The target is 3-hydroxyacyl-[acyl-carrier-protein] dehydratase from Bacteroidota.

Target sequence: MKLNGDFYDLVASLPASAGVVYGFDVKLNPEHMIYKAHFPGYPVTPGVCLLQMAAELASIAENRLLEAHIVKNMKFTDVVSPERDTRLTFIFTSRVPVEGTGVKVQGEIIETGCPERVFSKFSLTLTDRNF

Starting antibody Fv, with heavy (HC) and light (LC) chains each numbered sequentially: VH: EVQLLESGPGLVKPSQTLSLTCTVSGGSISFKYLSWSWIRQHPGKGLEWIGYIESDGNANYNPSLKSRVAMSVDTSKNQFSLTLSSVTAADTAVYYCARLDQLFLWFDIWGQGTLVTVSS VL: DIQMTQSPSSLSASVGDRVTIACRASQSIGNQLNWYQQKPGKAPKLLIYAFNVLQSGVPSRFSGSGSGTDFTLTISSVRPEDFATYFCQQYYQEPFTFGQGTKVDIK

Structure prediction before any mutation:
């Protein structure tokens, strides 16, 4: 399922001088139907949506169509509320090619402009789509 | 809410050292994606970046001021400081401390500014 | 050092006017430009980052455009609270440098 351009929009890439592997500033769509179907009255960004966003952003950075194959770790340390938390930054702190056509990535999701506020930390193995 | 506040003498004599301290409240100075900057604004002119310092003491200075500038950080007091030596009237400015977001390279939180006048 | 040159240095506008402020870099900076607004007696405030992205809480009448060496800040319909000085800032390389400012006066 593709969320880019629907559930969220890519606003900007972090500059190369930021000292991370790659990073992305995104804006959630708080009016998206996923929020109306999940937790009406107290909308919460589903963890599976955050996972899919990480895979899509990595696909942009790697110039490949990647999908999550193995979720080694995805820890949620704070709730992403579409009413409060529409601007997120996905930071990828490591990437390691793996045998086959995969890549292991590690990173975190923070509030844009407030890096002390961490929503998630993740470690994922991504593989080419169609394998 | 993070706030920054400059303190120090408003009047400095030529050839002396200008010293300013910025106190950070509502947040920690020790965070890996943030650094702490000094920026000055000369009367009727634009802004000049002086430098920034990270909480581990690693600093980067504007080359135009590097021979005269030193910055320091005191994490126990949640403060960072600027010294500028051998001042002249050309150093008269409003001095701002500002938080530099190292991910986006913007200055998102500024102090109110303090005027430092260099005069005999 | 990358020199940032703004034009005009000052302008006067009536409420409702479209205001355009130019910022030129002495070399290509890609898209690595921020805009700040400074009201009299106040510190600068981040307005736009990554040349065209509005900071949270910034009204939609503000917009940024350009690339490379030539950038523009536009206020589509100026309001009394937009009376301020505007600065561009490059972050392509250190030292970070600012334009000299454009003062916008409301007639």
């Amino acid at each position: 399922m593709k969320l880019n351009g629907d559930f969220y929009d890519l606003v900007a890439s972090l500059p190369a001088s930021a000292g991370v592997v790659y990073g992305f500033d995104v804006k959630l769509n708080p009016e998206h139907m996923i929020y109306k179907a999940h937790f009406p009255g107290y909308p919460v960004t589903p963890g599976v949506c955050l996972l899919q966003m990480a895979a899509e952003l990595a696909s942009i950075a790697e110039n490949r169509l990647l999908e999550a194959h193995i979720v080694k770790n995805m820890k949620f340390t704070d709730v992403v509320s579409p009413e409060r938390d529409t601007r997120l930054t996905f930071i990828f702190t490591s990437r390691v090619p793996v045998e086959g056509t995969g890549v292991k990535v590690q990173g975190e999701i923070i509030e844009t402009g407030c890096p002390e506020r961490v929503f998630s930390k993740f470690s994922l193995t991504l593989t080419d789509r169609n394998f | 809410e993070v706030q920054l506040l400059e303190s120090g003498p408003g009047l400095v004599k030529p050839s002396q050292t200008l010293s300013l301290t910025c106190t950070v409240s509502g947040g920690s100075i020790s965070f890996k994606y943030l650094s702490w900057s000094w920026i000055r604004q000369h009367p009727g002119k634009g802004l000049e970046w002086i430098g920034y310092i990270e909480s581990d003491g690693n600093a980067n200075y504007n080359p135009s001021l590097k021979s005269r500038v030193a910055m320091s950080v005191d994490t126990s007091k949640n403060q960072f400081s600027l010294t500028l030596s051998s001042v002249t009237a050309a150093d008269t400015a409003v001095y701002y401390c500002a938080r530099l977001d190292q991910l986006f390279l913007w200055f998102d939180i500024w102090g109110q500014g303090t005027l430092v006048t260099v005069s005999s | 050092d990358i020199q940032m040159t703004q034009s005009p240095s000052s302008l006067s506008a009536s409420v409702g006017d479209r205001v355009t402020i130019a910022c030129r870099a002495s070399q290509s900076i890609g898209n690595q430009l921020n805009w700040y607004q400074q009201k009299p007696g106040k510190a600068p405030k981040l307005l736009i980052y990554a040349f065209n992205v509005l900071q949270s809480g910034v009204p939609s009448r503000f917009s940024g455009s350009g690339s490379g060496t030539d950038f523009t800040l536009t206020i589509s319909s100026v309001r009394p609270e937009d009376f301020a000085t505007y600065f561009c800032q490059q972050y392509y390389q250190e030292p970070f440098t600012f334009g000299q400012g454009t003062k916008v006066d409301i007639k």

All structures and outcomes here are computed predictions, untested by experiment.

## Design 1: HC F31Y + D101S

HC Phe31, in CDR-H1, rests against target loop residues Pro115 and Glu116, while HC Asp101, in CDR-H3, grazes target Gly113 and Pro115. For this binder, the pair is predicted to hinder binding greatly. Tyr31 keeps only Glu116, and Ser101 makes no steady contact. The added hydroxyl or the lost carboxylate could be responsible.

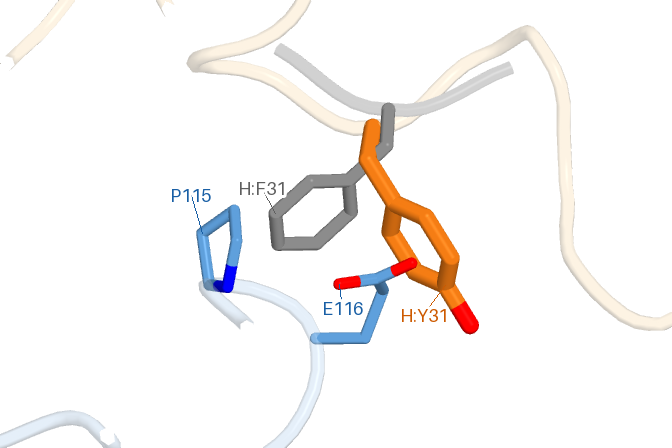
HC F31Y beside target Pro115 and Glu116, with the old side chain gray, the new one orange and target residues blue. These views use one predicted model apiece and draw its polar contacts as dashes; only those that persist from model to model count as bonds in the text.

## Design 2: HC F104L

HC Phe104, in CDR-H3, lies against target Leu14, Asp25, Thr89 and Thr112. Relative to the running best, still the starting design, F104L is predicted to make a far poorer binder. The variant cannot be placed reliably on the target. Leucine is hydrophobic but branched, which suggests that this site needs a flat ring.

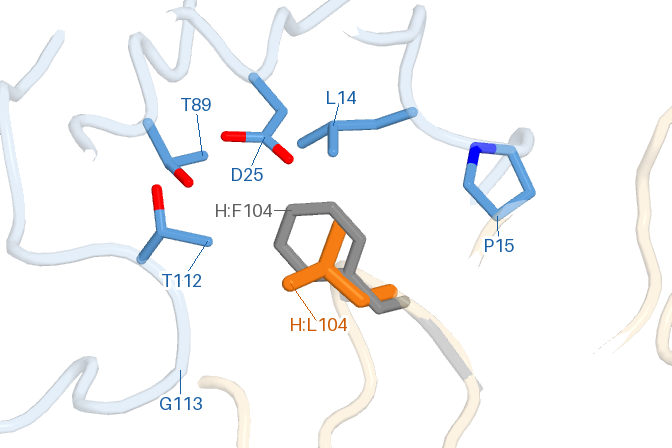
HC F104L with target Leu14, Pro15, Asp25, Thr89, Thr112 and Gly113.

## Design 3: HC F104L + LC Y49K

Here F104L is joined by a replacement of framework residue LC Tyr49, which lies against target Asp25 and hydrogen-bonds to it and to target Arg87. With both, the binder is expected to bind much less avidly. The pose is again uncertain. Lysine might in principle pair with Asp25, but it does not rescue F104L, and its own effect is unresolved.

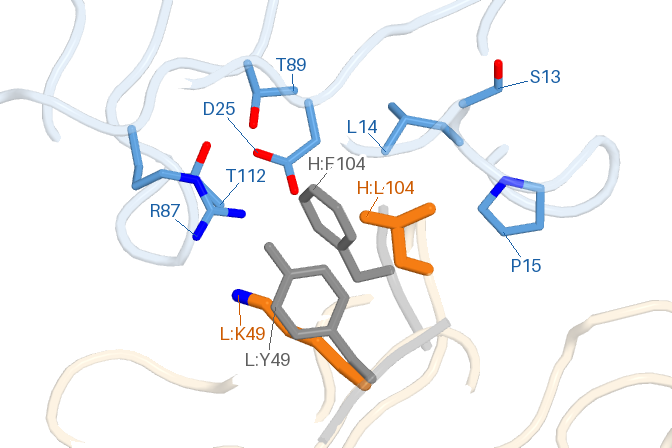
HC F104L + LC Y49K laid onto the earlier design's pose, near target residues including Leu14, Asp25 and Arg87.

## Design 4: HC L34V + LC V53A

HC Leu34, in CDR-H1, contacts target Pro115, and LC Val53, in CDR-L2, contacts target Val11. Predicted engagement of the target wanes in this variant. Val34 has no steady contact, Ala53 only brushes target Arg87, and HC Arg99 loses its hydrogen bond to the target Gly113 backbone. Valine may be too short to reach Pro115, although neither replacement is tested alone.

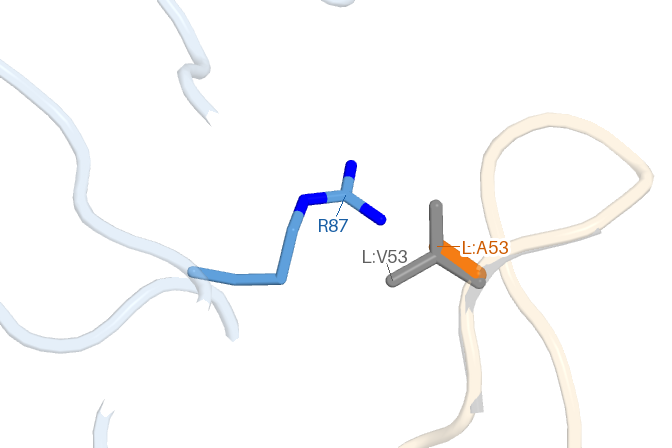
LC V53A near target Arg87, with the old binder laid onto the new pose.

## Design 5: LC Y91H

LC Tyr91, in CDR-L3, sits against target Pro15. For this binder, Y91H is predicted to be about binding-neutral and is not kept. His91 preserves the contact, probably because either aromatic ring offers proline a flat face.

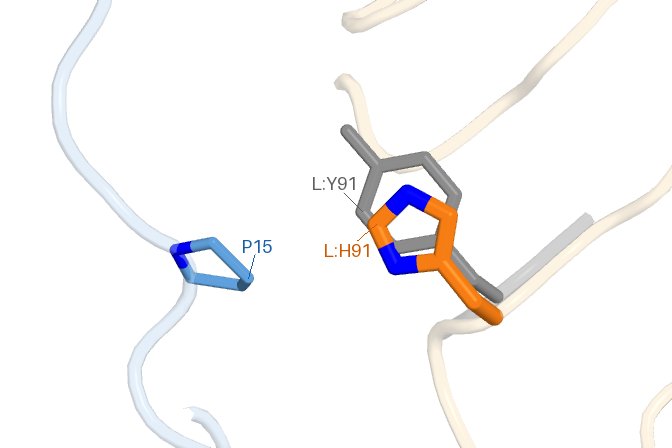
LC Y91H beside target Pro15.

## Design 6: HC R99K + L105M

In CDR-H3, HC Arg99 hydrogen-bonds to the target Gly113 backbone and forms a salt bridge with target Glu116, while HC Leu105 contacts target Pro15. Relative to the running best, the pair makes a much poorer predicted binder. No dependable pose emerges. Lysine keeps the charge but lacks arginine's spread of hydrogen-bond donors, and methionine is more flexible than leucine; either change may matter.

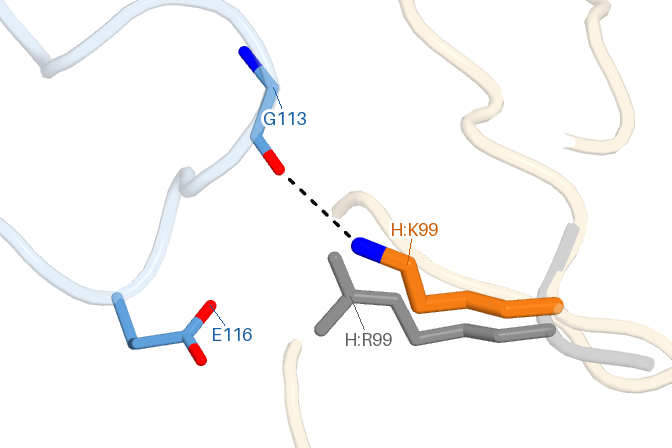
HC R99K with target Gly113 and Glu116.

## Design 7: LC F51A + Q55K

LC Phe51 and Gln55 lie in CDR-L2, and neither touches the target steadily. With these replacements, the binder is expected to bind more avidly, and it becomes the running best. Neither new residue makes a steady contact, and HC Arg99 loses its bond to target Gly113, so the contacts do not explain the gain.

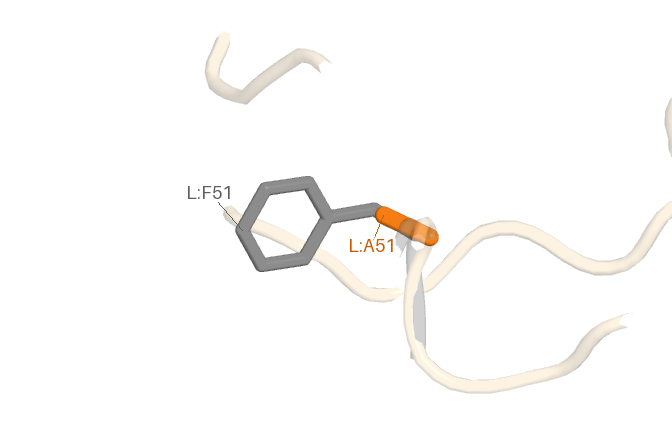
LC F51A, with no target residue close enough to be drawn.

## Design 8: HC F31I + LC V53A

HC Phe31 contacts target Pro115 and Glu116, and LC Val53 contacts target Val11. Predicted engagement intensifies, and both replacements are carried forward. Ile31 retains Glu116, while Ala53 only skims Val11. HC Arg99 regains its bond to target Gly113 but loses the Glu116 salt bridge, and the LC Leu54 backbone gains a hydrogen bond to target Arg87. The smaller side chains may let the binder settle differently, but neither can be credited alone.

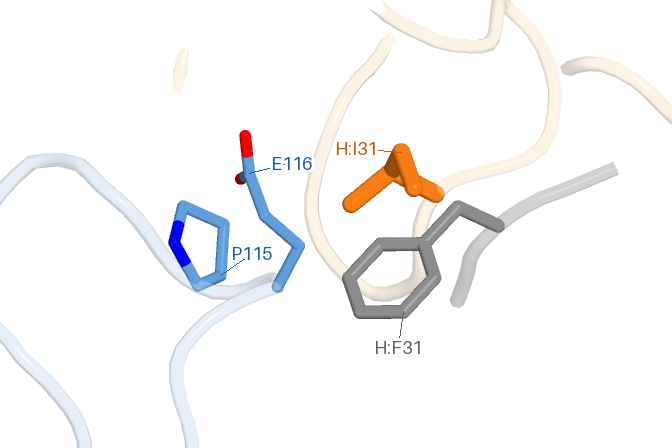
HC F31I beside target Pro115 and Glu116.

## Design 9: LC Q32E

LC Gln32, in CDR-L1, makes marginal contact with target Pro15. For this binder, Q32E is predicted to hinder binding. Glu32 makes the same marginal contact, so packing does not explain the loss. Added negative charge may be unwelcome near a site that already carries several acidic residues.

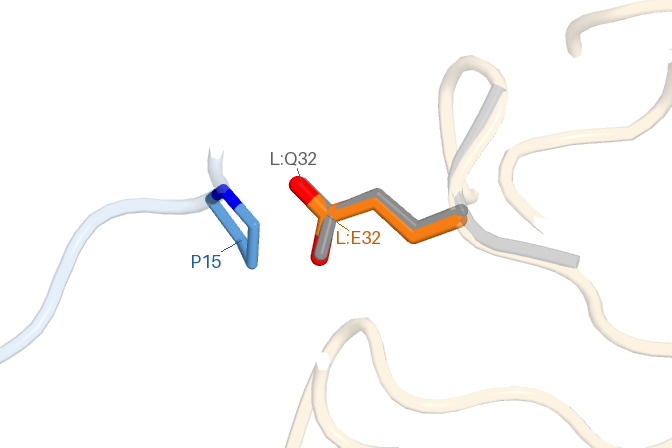
LC Q32E near target Pro15.

## Design 10: HC Y33G

HC Tyr33, in CDR-H1, nestles against target Ile91 and Pro115 and hydrogen-bonds to target Glu108. Relative to the running best, Y33G makes a far poorer binder in the prediction. The variant has no reliable pose. Glycine removes the ring that spans a target strand and loop, and may also loosen CDR-H1.

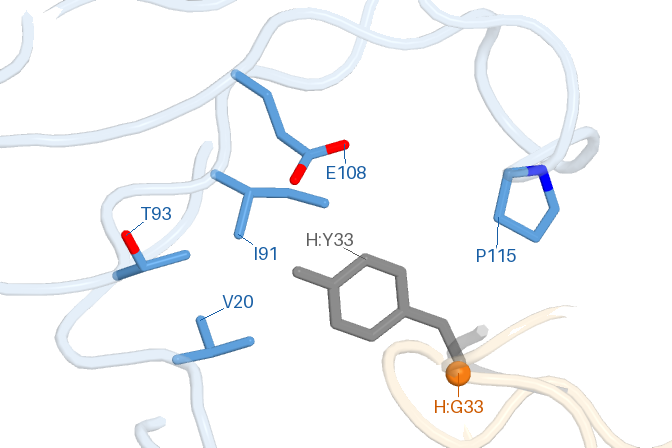
HC Y33G with target Val20, Ile91, Thr93, Glu108 and Pro115.

## Design 11: LC Y49W

LC Tyr49 contacts target Asp25 and hydrogen-bonds to both Asp25 and Arg87. With Y49W, the binder is expected to bind far less avidly. Trp49 lies against target Ala12 and Asp25 but forms neither hydrogen bond. The bulkier indole probably cannot offer Asp25 a donor where the tyrosine hydroxyl does.

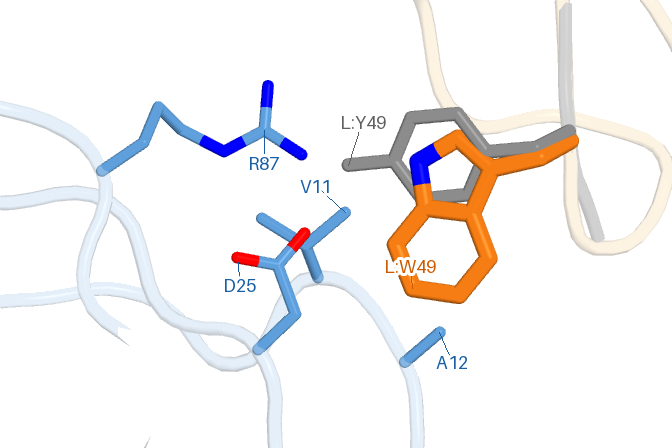
LC Y49W with target Val11, Ala12, Asp25 and Arg87.

## Design 12: HC Y33R

HC Tyr33, which meets target Ile91, Pro115 and Glu108, is now replaced by arginine. Predicted engagement wanes sharply. The binder's placement becomes uncertain. Arginine could in principle pair with Glu108, but a flexible, charged chain is probably a poor substitute for a ring against Ile91 and Pro115.

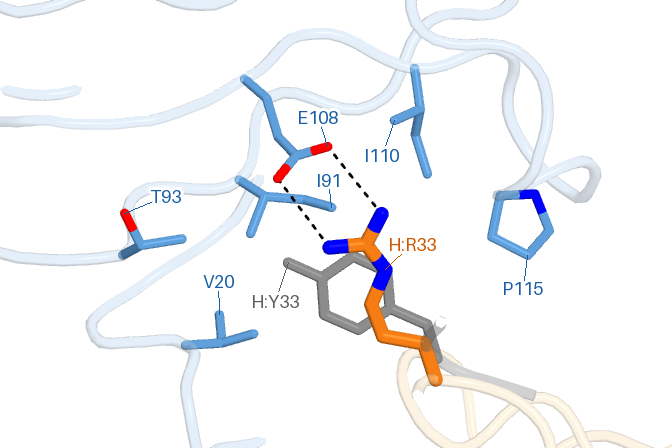
HC Y33R among target residues including Ile91, Glu108 and Pro115.

## Design 13: HC F104H

HC Phe104 contacts target Leu14, Asp25, Thr89 and Thr112. For this binder, F104H is predicted to help binding, and the variant becomes the running best. His104 keeps Leu14 and Asp25, gives up the threonines and adds a hydrogen bond to Asp25, while LC Tyr49 loses its bond to target Arg87. Unlike leucine, histidine preserves a flat ring, and its polar edge likely suits the carboxylate better than phenylalanine does.

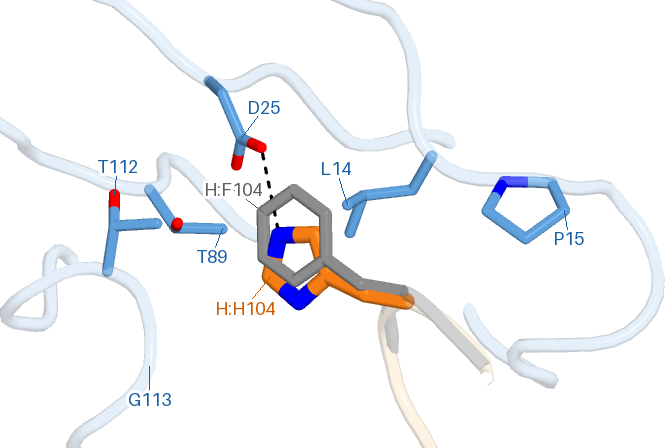
HC F104H with target Leu14, Pro15, Asp25, Thr89, Thr112 and Gly113.

## Design 14: HC I31T

HC Ile31 rests against target Glu116. Relative to the running best, I31T is predicted to make an equivalent binder and is not kept. Thr31 contacts both Pro115 and Glu116, and HC Tyr33 gains packing against target Glu108. The position appears to accept a compact, branched side chain, whether polar or not.

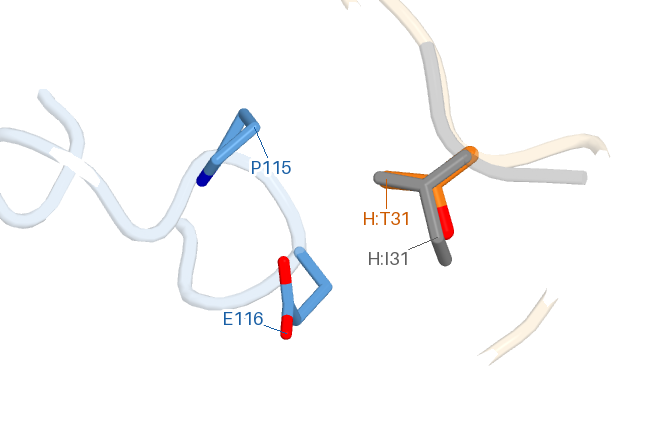
HC I31T beside target Pro115 and Glu116.

## Design 15: HC Q102L + LC A53V

HC Gln102, in CDR-H3, grazes target helix residue Ala18, and LC Ala53 grazes target Val11 and Ala12. With this pair, the binder is expected to bind much as before, and the running best stands. Leu102 still only brushes Ala18, Val53 restores packing with Val11, and HC Leu105 gains contact with target Pro15. These extra nonpolar contacts seem to add little.

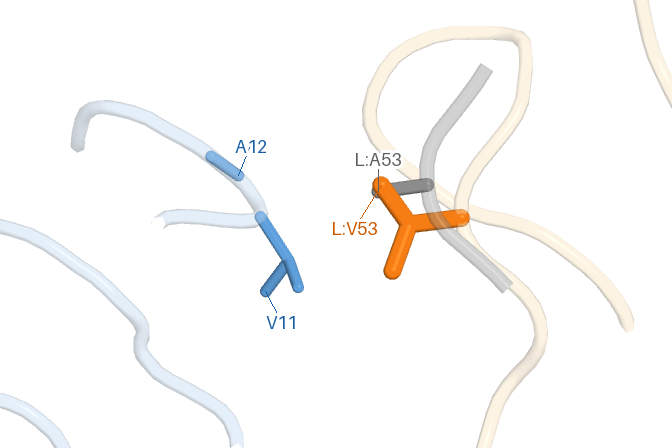
LC A53V near target Val11 and Ala12.

## Design 16: HC Y33F + L34M

HC Tyr33 contacts target Ile91 and Pro115 and bonds to Glu108, while HC Leu34 also contacts Pro115. Predicted engagement persists essentially unchanged, and the pair is not adopted. Phe33 keeps both packing contacts without the hydrogen bond, Met34 still reaches Pro115, and HC Ile31 now touches it too. Together with the glycine and arginine variants, this suggests that the ring at position 33 matters more than its hydroxyl.

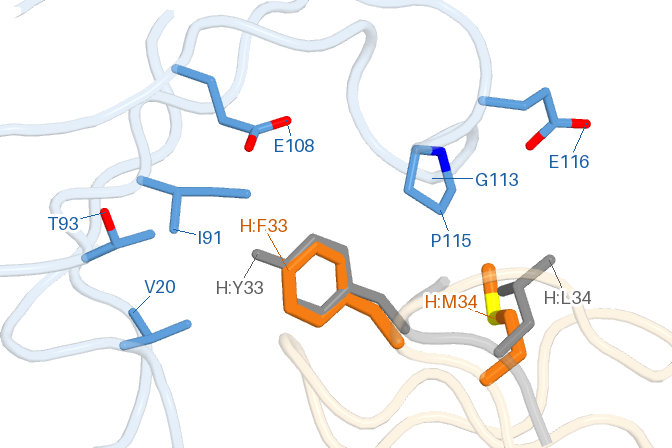
HC Y33F + L34M with target residues including Ile91, Glu108 and Pro115.

## Overall best design

Design 13 is the overall best, carrying HC F31I + F104H and LC F51A + V53A + Q55K. Its interface is confidently modelled, and it is predicted to bind far better than the starting design.

Final sequence: VH: EVQLLESGPGLVKPSQTLSLTCTVSGGSISIKYLSWSWIRQHPGKGLEWIGYIESDGNANYNPSLKSRVAMSVDTSKNQFSLTLSSVTAADTAVYYCARLDQLHLWFDIWGQGTLVTVSS VL: DIQMTQSPSSLSASVGDRVTIACRASQSIGNQLNWYQQKPGKAPKLLIYAANALKSGVPSRFSGSGSGTDFTLTISSVRPEDFATYFCQQYYQEPFTFGQGTKVDIK

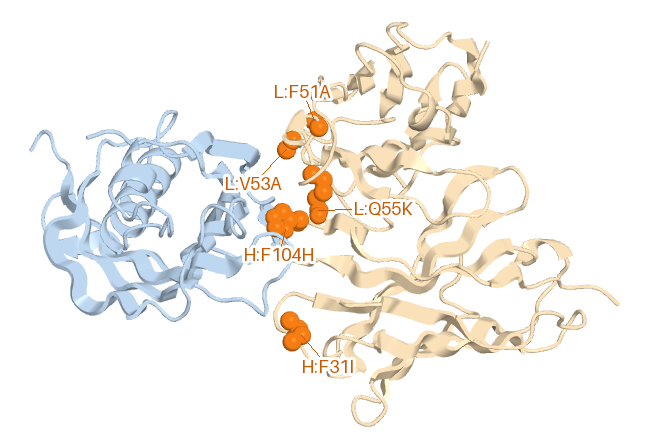
The final complex, with the target pale blue, the binder pale orange and side chains that differ from the start as orange spheres.

## What the target wants from a binder

The predictions favor an aromatic ring at HC 33 against target Ile91 and Pro115, and a flat ring at HC 104 beside target Leu14, preferably histidine bonded to target Asp25. LC Tyr49 gives Asp25 a second hydrogen bond. Target Pro115 appears to suit leucine or methionine at HC 34, and target Pro15 accepts tyrosine or histidine at LC 91. Isoleucine and threonine serve about equally at HC 31.

The best design also holds HC Arg99 against the target Gly113 backbone, HC Lys32 in a salt bridge with target Glu108, HC Leu103 against target Leu14 and Ile91, and LC Leu54 and Ser56 at target Arg87. None of these is tested alone.

The predictions disfavor glycine or arginine at HC 33, leucine at HC 104, tryptophan at LC 49 and glutamate at LC 32. The pairs HC F31Y + D101S, HC R99K + L105M and HC L34V + LC V53A are also disfavored, though only as combinations.